User: The target is the bacterial UPF0235 protein KC479_03170.

Target sequence: MRLKVRLIPRASRDAIAGFDASGNLRIRVTAPPVNGAANAAMLKLVARRLRLAPTSVVLVQGAASRTKVLDVPLDEEAVRSRLRH

Starting antibody Fv, each chain numbered sequentially: VH: DVQLQESGPSLVKPSQTLSLTCSVTGDVERVSEWSWIRKFPGNRLEYMGFVDDEDRTKYNPSLKSRISITRDTSKNQYYLDLNSVTTEDTATYYCANGLLFYWGQGTLVTVSA VL: DIVLTQSPATLSVTPGNSVSLSCRASQSIYNFLHWYQQKSHESPRLLIKYASILDSGIPSRFSGSGSGTDFTLSINSVETEDFGMYFCQQFANMPFTFGGGTKLEIK

The predicted pose of the binder on its target:
Amino acid sequence: MRLKVRLIPRASRDAIAGFDASGNLRIRVTAPPVNGAANAAMLKLVARRLRLAPTSVVLVQGAASRTKVLDVPLDEEAVRSRLRH
Amino acid sequence: DVQLQESGPSLVKPSQTLSLTCSVTGDVERVSEWSWIRKFPGNRLEYMGFVDDEDRTKYNPSLKSRISITRDTSKNQYYLDLNSVTTEDTATYYCANGLLFYWGQGTLVTVSA
Amino acid sequence: DIVLTQSPATLSVTPGNSVSLSCRASQSIYNFLHWYQQKSHESPRLLIKYASILDSGIPSRFSGSGSGTDFTLSINSVETEDFGMYFCQQFANMPFTFGGGTKLEIK
């Protein structure tokens, strides 16, 4: 599925902070928003949190934007279920 | 599937504004970030910038004072305006999505007196 | 700006042999690099995403490797349809930049 996310760099800790009202998954990373560091940390965190192989979570839109789209090899129900546990 | 097609003039005079349109068909709701790229004679590619679905833009600093990228989502069209062109702006212009997975066919624009 | 340096500039190969094309970044870009093929009078064709992920419909004789600053595109058993230009492109930092390209020509 295509997962909409909002990336918050330079946060105090790495965390997935749930969905907002627009359906964006809020993702916090400590990494700075430079040279791809925040994007790399986000992809790693999402893959780990969803128990997916690191290469199976692909950024497909928004590399230079705060709001991004990830391609995830799960359906939306599976993503939401794994995020609740 | 998303299809992109560039359109506009093939010849522009120096000091004028180069204006191009990108028309998008197919699964348009899956893409919300639109880029322009150009290829110079001699095979050098330059990323020009993008516009997103919140009308936020980021431009190559080399073009920042001359470039404008806008959209009309009611028509599924995206626009490039490049002001004050010179012969050095002669290139093939492409539109693409934000991460350049999908490219248009390209349109050659020649800047000549 | 992140500079991508591709080498060699031109590579002549006999069909059936294997080749490797190099792309080097001026600073770490993690795996945020794509490879493209461009033949005469065509738009760029995406081959490899994220340094190593083969795009759908691309023949398995193409592969990519590397991370950080050093990246390689490999073509096993080159076919006559493979000649043309090959570009790397980084998307780690704006402005996104392209390498100067490698021309693959049939020997």

Reply: Every structure here, and every gain, loss or tie, is a computational estimate rather than a measurement.

User: What happens with serine in place of heavy Arg30 and asparagine in place of heavy Lys58?

Reply: Heavy Arg30 rests against the target's Arg2, with a backbone hydrogen bond despite their like charges, and heavy Lys58 hydrogen-bonds to the target's Ala64 backbone. The mutant ranks far worse than the starting design, the current lead. No reliable pose emerges; shorter side chains may not reach these partners.

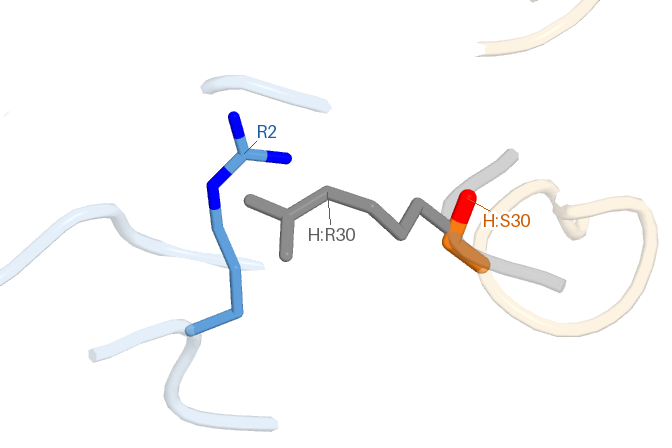
Serine in place of heavy Arg30 near target Arg2, with the old side chain gray, the new orange and target residues blue. The close-ups each come from a single predicted structure, whose polar contacts are dashed; the text follows the consensus of the predictions, so the two can differ.

User: And glutamate in place of heavy Arg30, with asparagine in place of heavy Glu33?

Reply: Heavy Glu33 touches target Gln61 and hydrogen-bonds to Ser65 and the Gly62 backbone. This pair also ranks far worse. Its placement is uncertain, but any attraction to target Arg2 seemingly cannot offset the disruption.

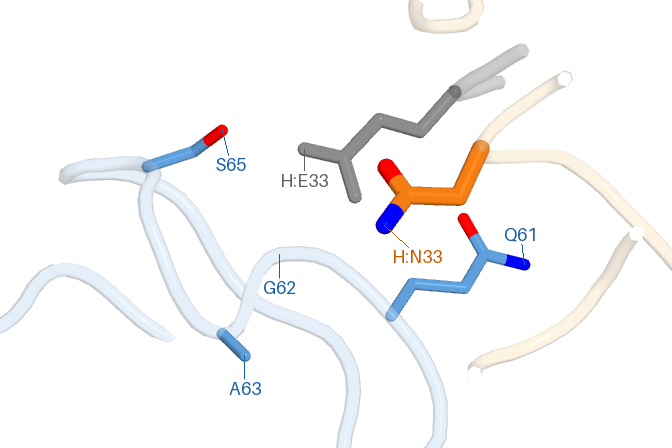
Asparagine at heavy 33, with target Gln61, Gly62, Ala63 and Ser65.

User: What about isoleucine in place of light Tyr30 and tyrosine in place of light Phe32?

Reply: Light Tyr30 covers target Asn35, Gly36, Ala37 and Ala40; light Phe32 covers Gly36, Asn39, Ala40 and Leu43. The ranking falls steeply. No dependable complex is predicted, perhaps because this largely helical patch suits the original rings.

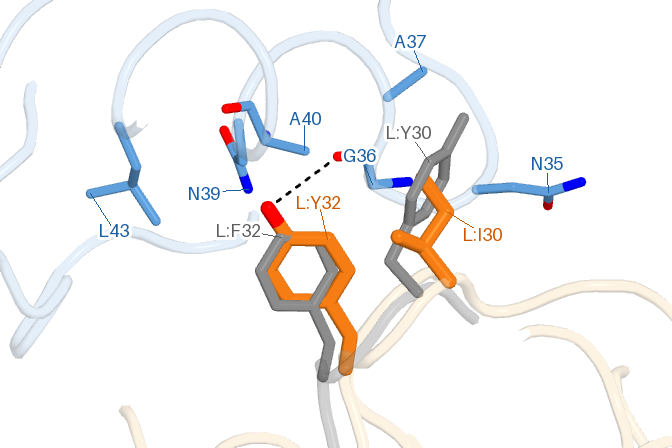
Isoleucine at light 30 and tyrosine at light 32, beside target Gly36, Ala40 and Leu43.

User: Lysine in place of light Tyr50, and aspartate in place of light Asn93?

Reply: Light Tyr50 lies against target Val58 and Leu59, hydrogen-bonding to the latter's backbone; light Asn93 touches and hydrogen-bonds to target Asn35. The result ranks worse. Lysine bonds to the target's Val57 backbone instead, and aspartate to Asn35's backbone. Either rearrangement could be responsible.

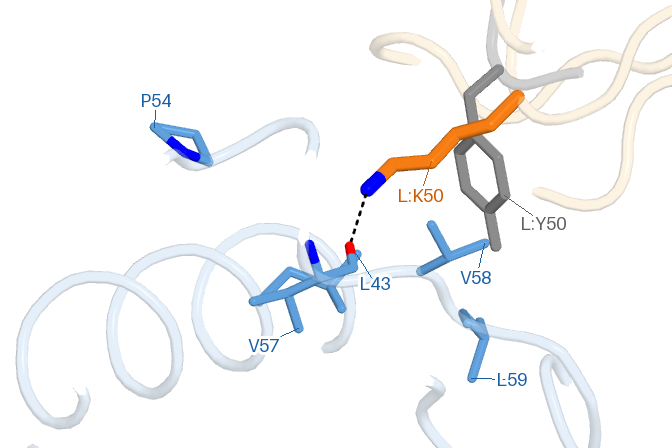
Lysine at light 50, near target Val57, Val58 and Leu59.

User: Serine in place of heavy Glu54, and tyrosine in place of light Phe96?

Reply: Heavy Glu54 has no consistent partner, while light Phe96 sits against target Ala64. The ranking is essentially unchanged, so the current lead stays. Serine finds no partner either, and tyrosine grazes target Ala63 and Ala64, suggesting room for a hydroxyl.

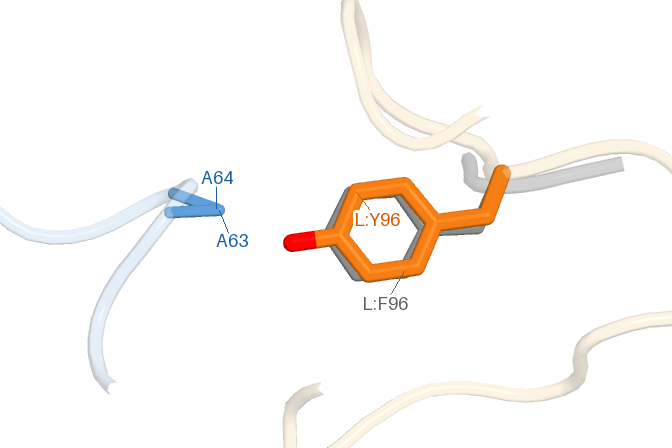
Tyrosine at light 96, with target Ala63 and Ala64.

User: Tyrosine in place of heavy Arg30, and serine in place of heavy Glu33?

Reply: These positions meet target Arg2 and the Gly62–Ser65 loop, respectively. The mutant ranks much worse, with no trustworthy pose. Serine may be too short to replace glutamate's hydrogen bonds, although heavy Arg30 changes too.

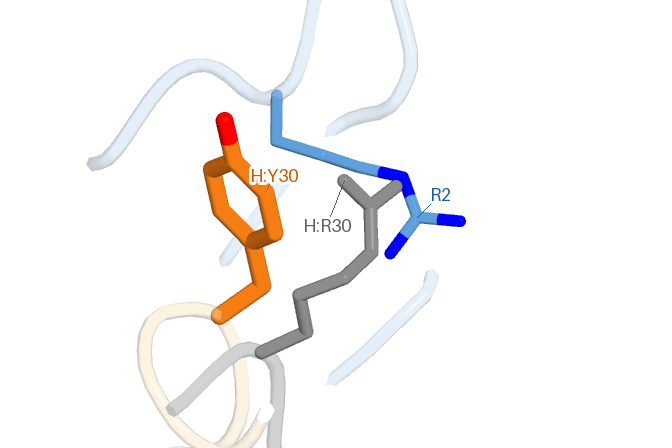
Tyrosine at heavy 30, near target Arg2.

User: Glycine in place of heavy Asp52, with tyrosine in place of light Phe32?

Reply: Heavy Asp52 only brushes target Ser65, whereas light Phe32 leans on the target's helix. Together the mutations rank far worse, leaving the pose unresolved. Both mutants with this tyrosine fare badly, so its hydroxyl may crowd the helix; glycine could also loosen its own loop.

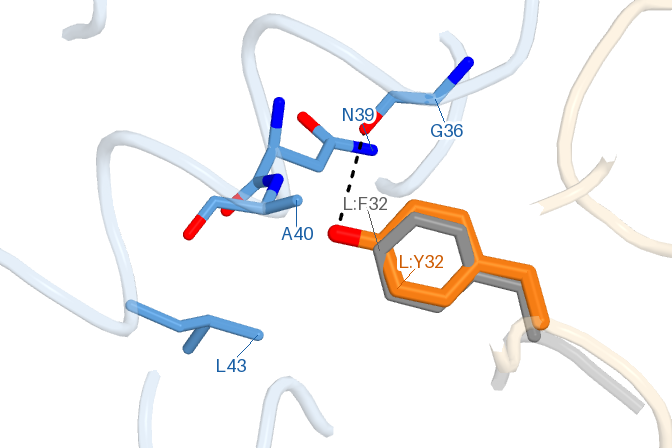
Tyrosine at light 32, with target Gly36, Asn39, Ala40 and Leu43.

User: Serine in place of light Tyr30, and valine in place of light Phe32?

Reply: These two rings span the target from Asn35 to Leu43. Without them the design ranks far worse and has no convincing placement. Small side chains probably cannot cover that surface.

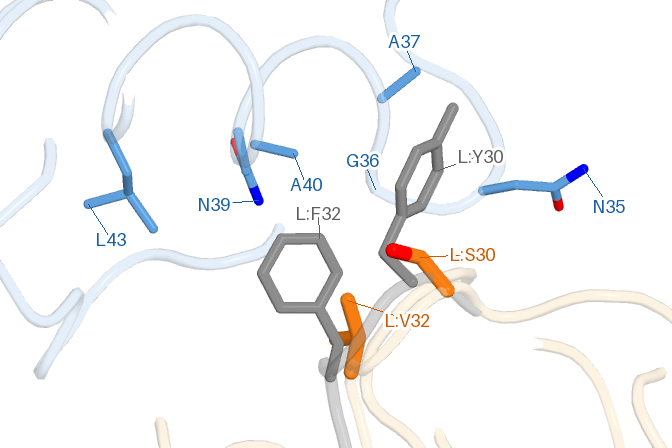
Serine at light 30 and valine at light 32, beside target Gly36, Ala40 and Leu43.

User: Isoleucine in place of heavy Ser32, and glutamine in place of light Asn93?

Reply: Heavy Ser32 makes two hydrogen bonds with target Gln61, and light Asn93 bonds to target Asn35. This ranks worse. Isoleucine contacts target Gln61, Lys68 and Val69 but keeps only the backbone bond, while glutamine bonds to Asn35's backbone. Heavy Asp53 gains a salt bridge to target Lys4, and heavy Arg30 loses its Arg2 bond. The missing hydroxyl may outweigh the added packing.

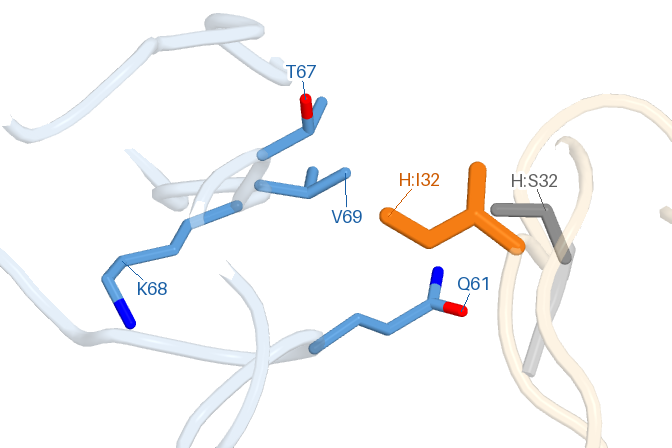
Isoleucine at heavy 32, with target Gln61, Thr67, Lys68 and Val69.

User: Histidine in place of light Ala92, and leucine in place of light Met94?

Reply: Light Ala92 touches target Asn35 and pairs backbones with Gly36; light Met94 meets target Ala64. The mutant roughly ties and is not kept. Histidine preserves the backbone bond, which may explain the tolerance, while leucine just skims Ala64. Heavy Arg30 and Ser32 lose backbone bonds, and heavy Glu33 shifts its bonding along the target loop.

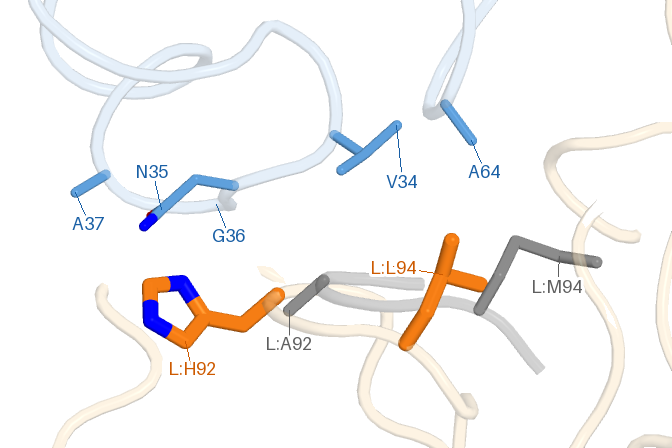
Histidine at light 92 and leucine at light 94, with target Asn35, Gly36 and Ala64.

User: Isoleucine in place of heavy Val31, and tryptophan in place of light Tyr50?

Reply: Heavy Val31 grazes target Gln61; light Tyr50 contacts target Val58 and Leu59. The pair ranks worse. Isoleucine remains peripheral, and tryptophan keeps the packing without the hydrogen bond, possibly fitting awkwardly because of its bulk.

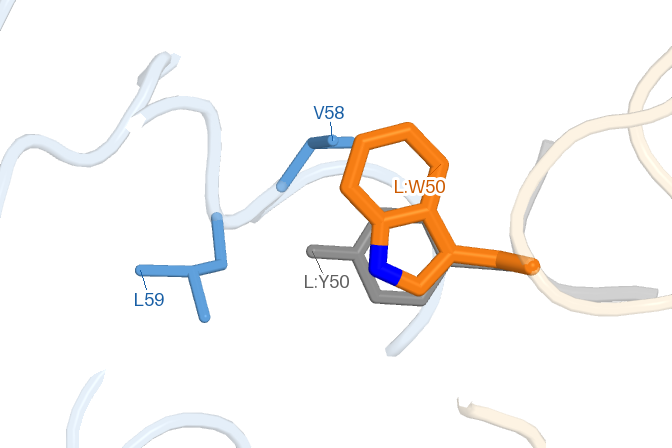
Tryptophan at light 50, with target Val58 and Leu59.

User: Isoleucine in place of heavy Leu99, and leucine in place of light Ala92?

Reply: Heavy Leu99 lies along the target's Leu59–Gln61 strand, and light Ala92 bonds to target Gly36. The mutant ranks far worse, without a credible pose. Since light 92 accommodates histidine, isoleucine's branching near the backbone is a plausible but unproven cause.

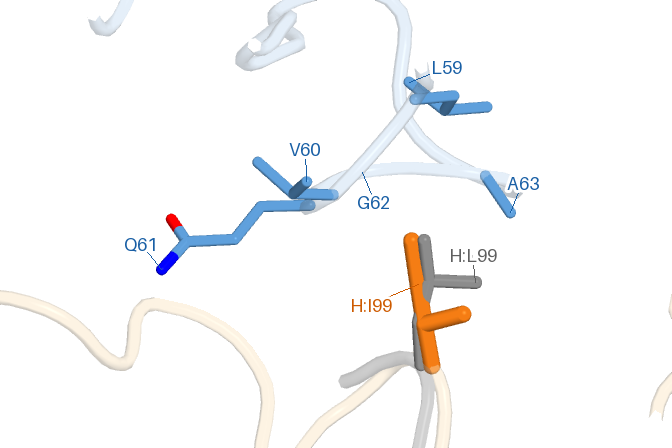
Isoleucine at heavy 99, beside target Leu59, Val60 and Gln61.

User: Threonine in place of heavy Ser32, and asparagine in place of light Phe91?

Reply: Heavy Ser32 bonds twice to target Gln61, while light Phe91 hardly reaches target Ala63. This mutant ranks better and becomes the current lead. Threonine keeps both bonds and adds packing, and asparagine settles against Ala63, though heavy Phe101 loses contact with target Val60. A hydroxyl plus a methyl may suit Gln61, but either mutation could contribute.

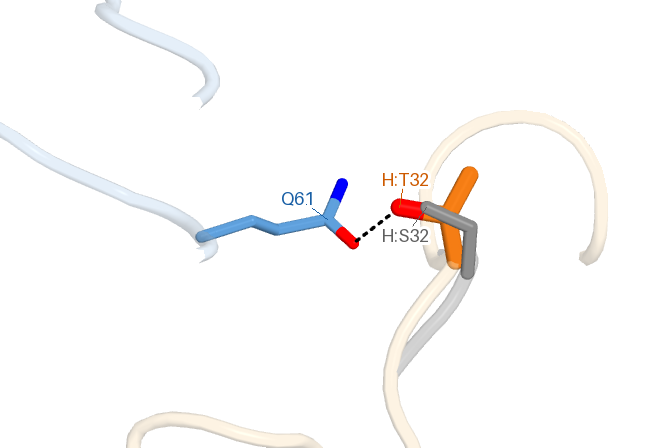
Threonine at heavy 32, with target Gln61.

User: On that lead, tyrosine in place of heavy Arg56 and serine in place of light Tyr50?

Reply: Heavy Arg56 sits near the like-charged target Arg6 and Arg66; light Tyr50 lies on the target's Val58–Leu59 strand. The design ranks better again, and both mutations carry forward. Tyrosine rests on target Ser65, while serine scarcely touches Val58. Heavy Asp53 and Glu54 gain salt bridges to target Lys4 and Arg6, respectively, and heavy Asp52 bonds to Ser65. Relieved repulsion plausibly outweighs packing lost at light 50, light 92 and heavy 99.

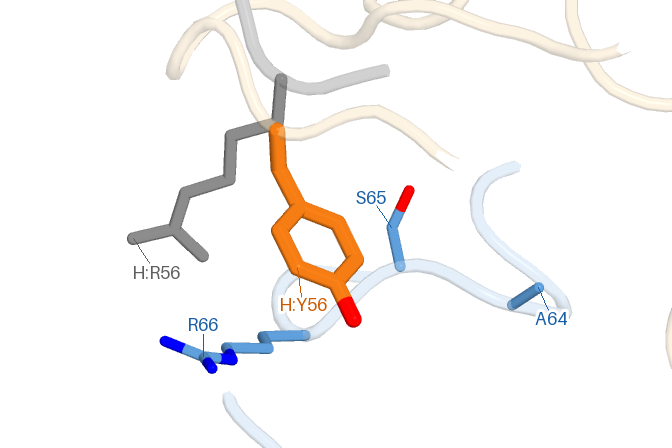
Tyrosine at heavy 56, with target Ala64, Ser65 and Arg66.

User: Then phenylalanine in place of heavy Asp53, and isoleucine in place of heavy Leu100?

Reply: Heavy Asp53 pairs with target Lys4, and heavy Leu100 has no lasting contact. The mutant ranks better and takes over as the current lead. Phenylalanine trades the salt bridge for packing on target Thr67. Isoleucine nestles against target Val60, taking over the backbone bond from heavy Leu99, which regains Gln61. Either new nonpolar contact may help.

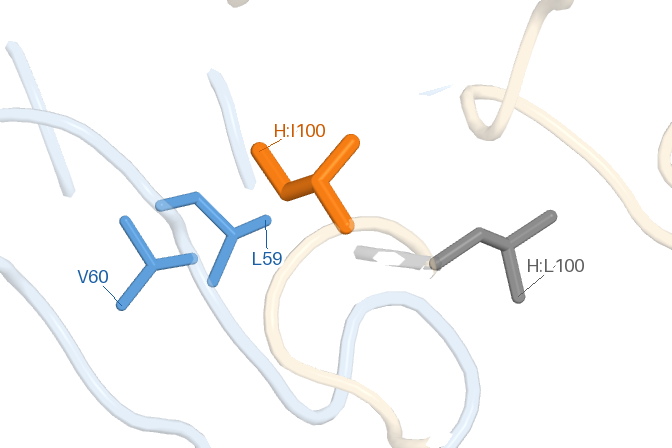
Isoleucine at heavy 100, with target Leu59 and Val60.

User: Which design is best overall?

Reply: That last mutant ranks far better than the start, with a confidently predicted interface. It carries heavy Thr32, Phe53, Tyr56 and Ile100, plus light Ser50 and Asn91.

Final sequence: VH: DVQLQESGPSLVKPSQTLSLTCSVTGDVERVTEWSWIRKFPGNRLEYMGFVDFEDYTKYNPSLKSRISITRDTSKNQYYLDLNSVTTEDTATYYCANGLIFYWGQGTLVTVSA VL: DIVLTQSPATLSVTPGNSVSLSCRASQSIYNFLHWYQQKSHESPRLLIKSASILDSGIPSRFSGSGSGTDFTLSINSVETEDFGMYFCQQNANMPFTFGGGTKLEIK

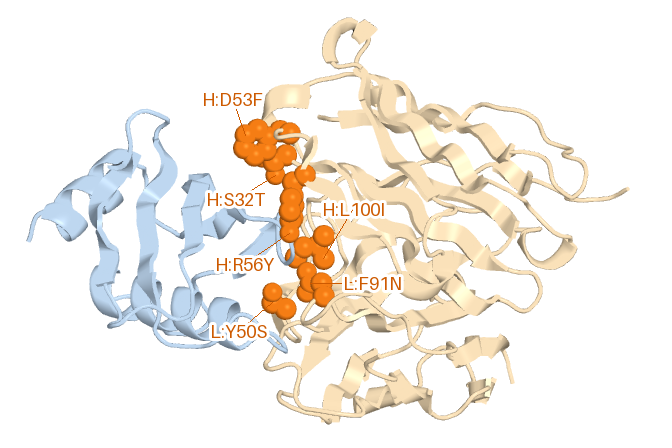
The final complex, with the target pale blue, the binder pale orange and changed side chains as orange spheres.

User: What does this target want from a binder?

Reply: Mutations come in pairs, so individual preferences are inferred. The predictions favor aromatic light Tyr30 and Phe32 over the target's Gly36–Leu43 patch, with light Asn93 bonding to Asn35. The target's Val60–Gln61 strand suits nonpolar heavy Leu99 and Ile100 and a small hydroxyl-bearing residue at heavy 32. Its following loop takes hydrogen bonds from heavy Glu33 and Lys58, while rings at heavy 53 and 56 cover Ser65–Thr67 and heavy Glu54 pairs with Arg6.

The predictions argue against positive charge at heavy 56, shrinking the light 30 and 32 rings, tyrosine at light 32, and lysine or tryptophan at light 50. They also favor keeping heavy Arg30, despite its like-charged target neighbor, since every mutant replacing it ranks far worse.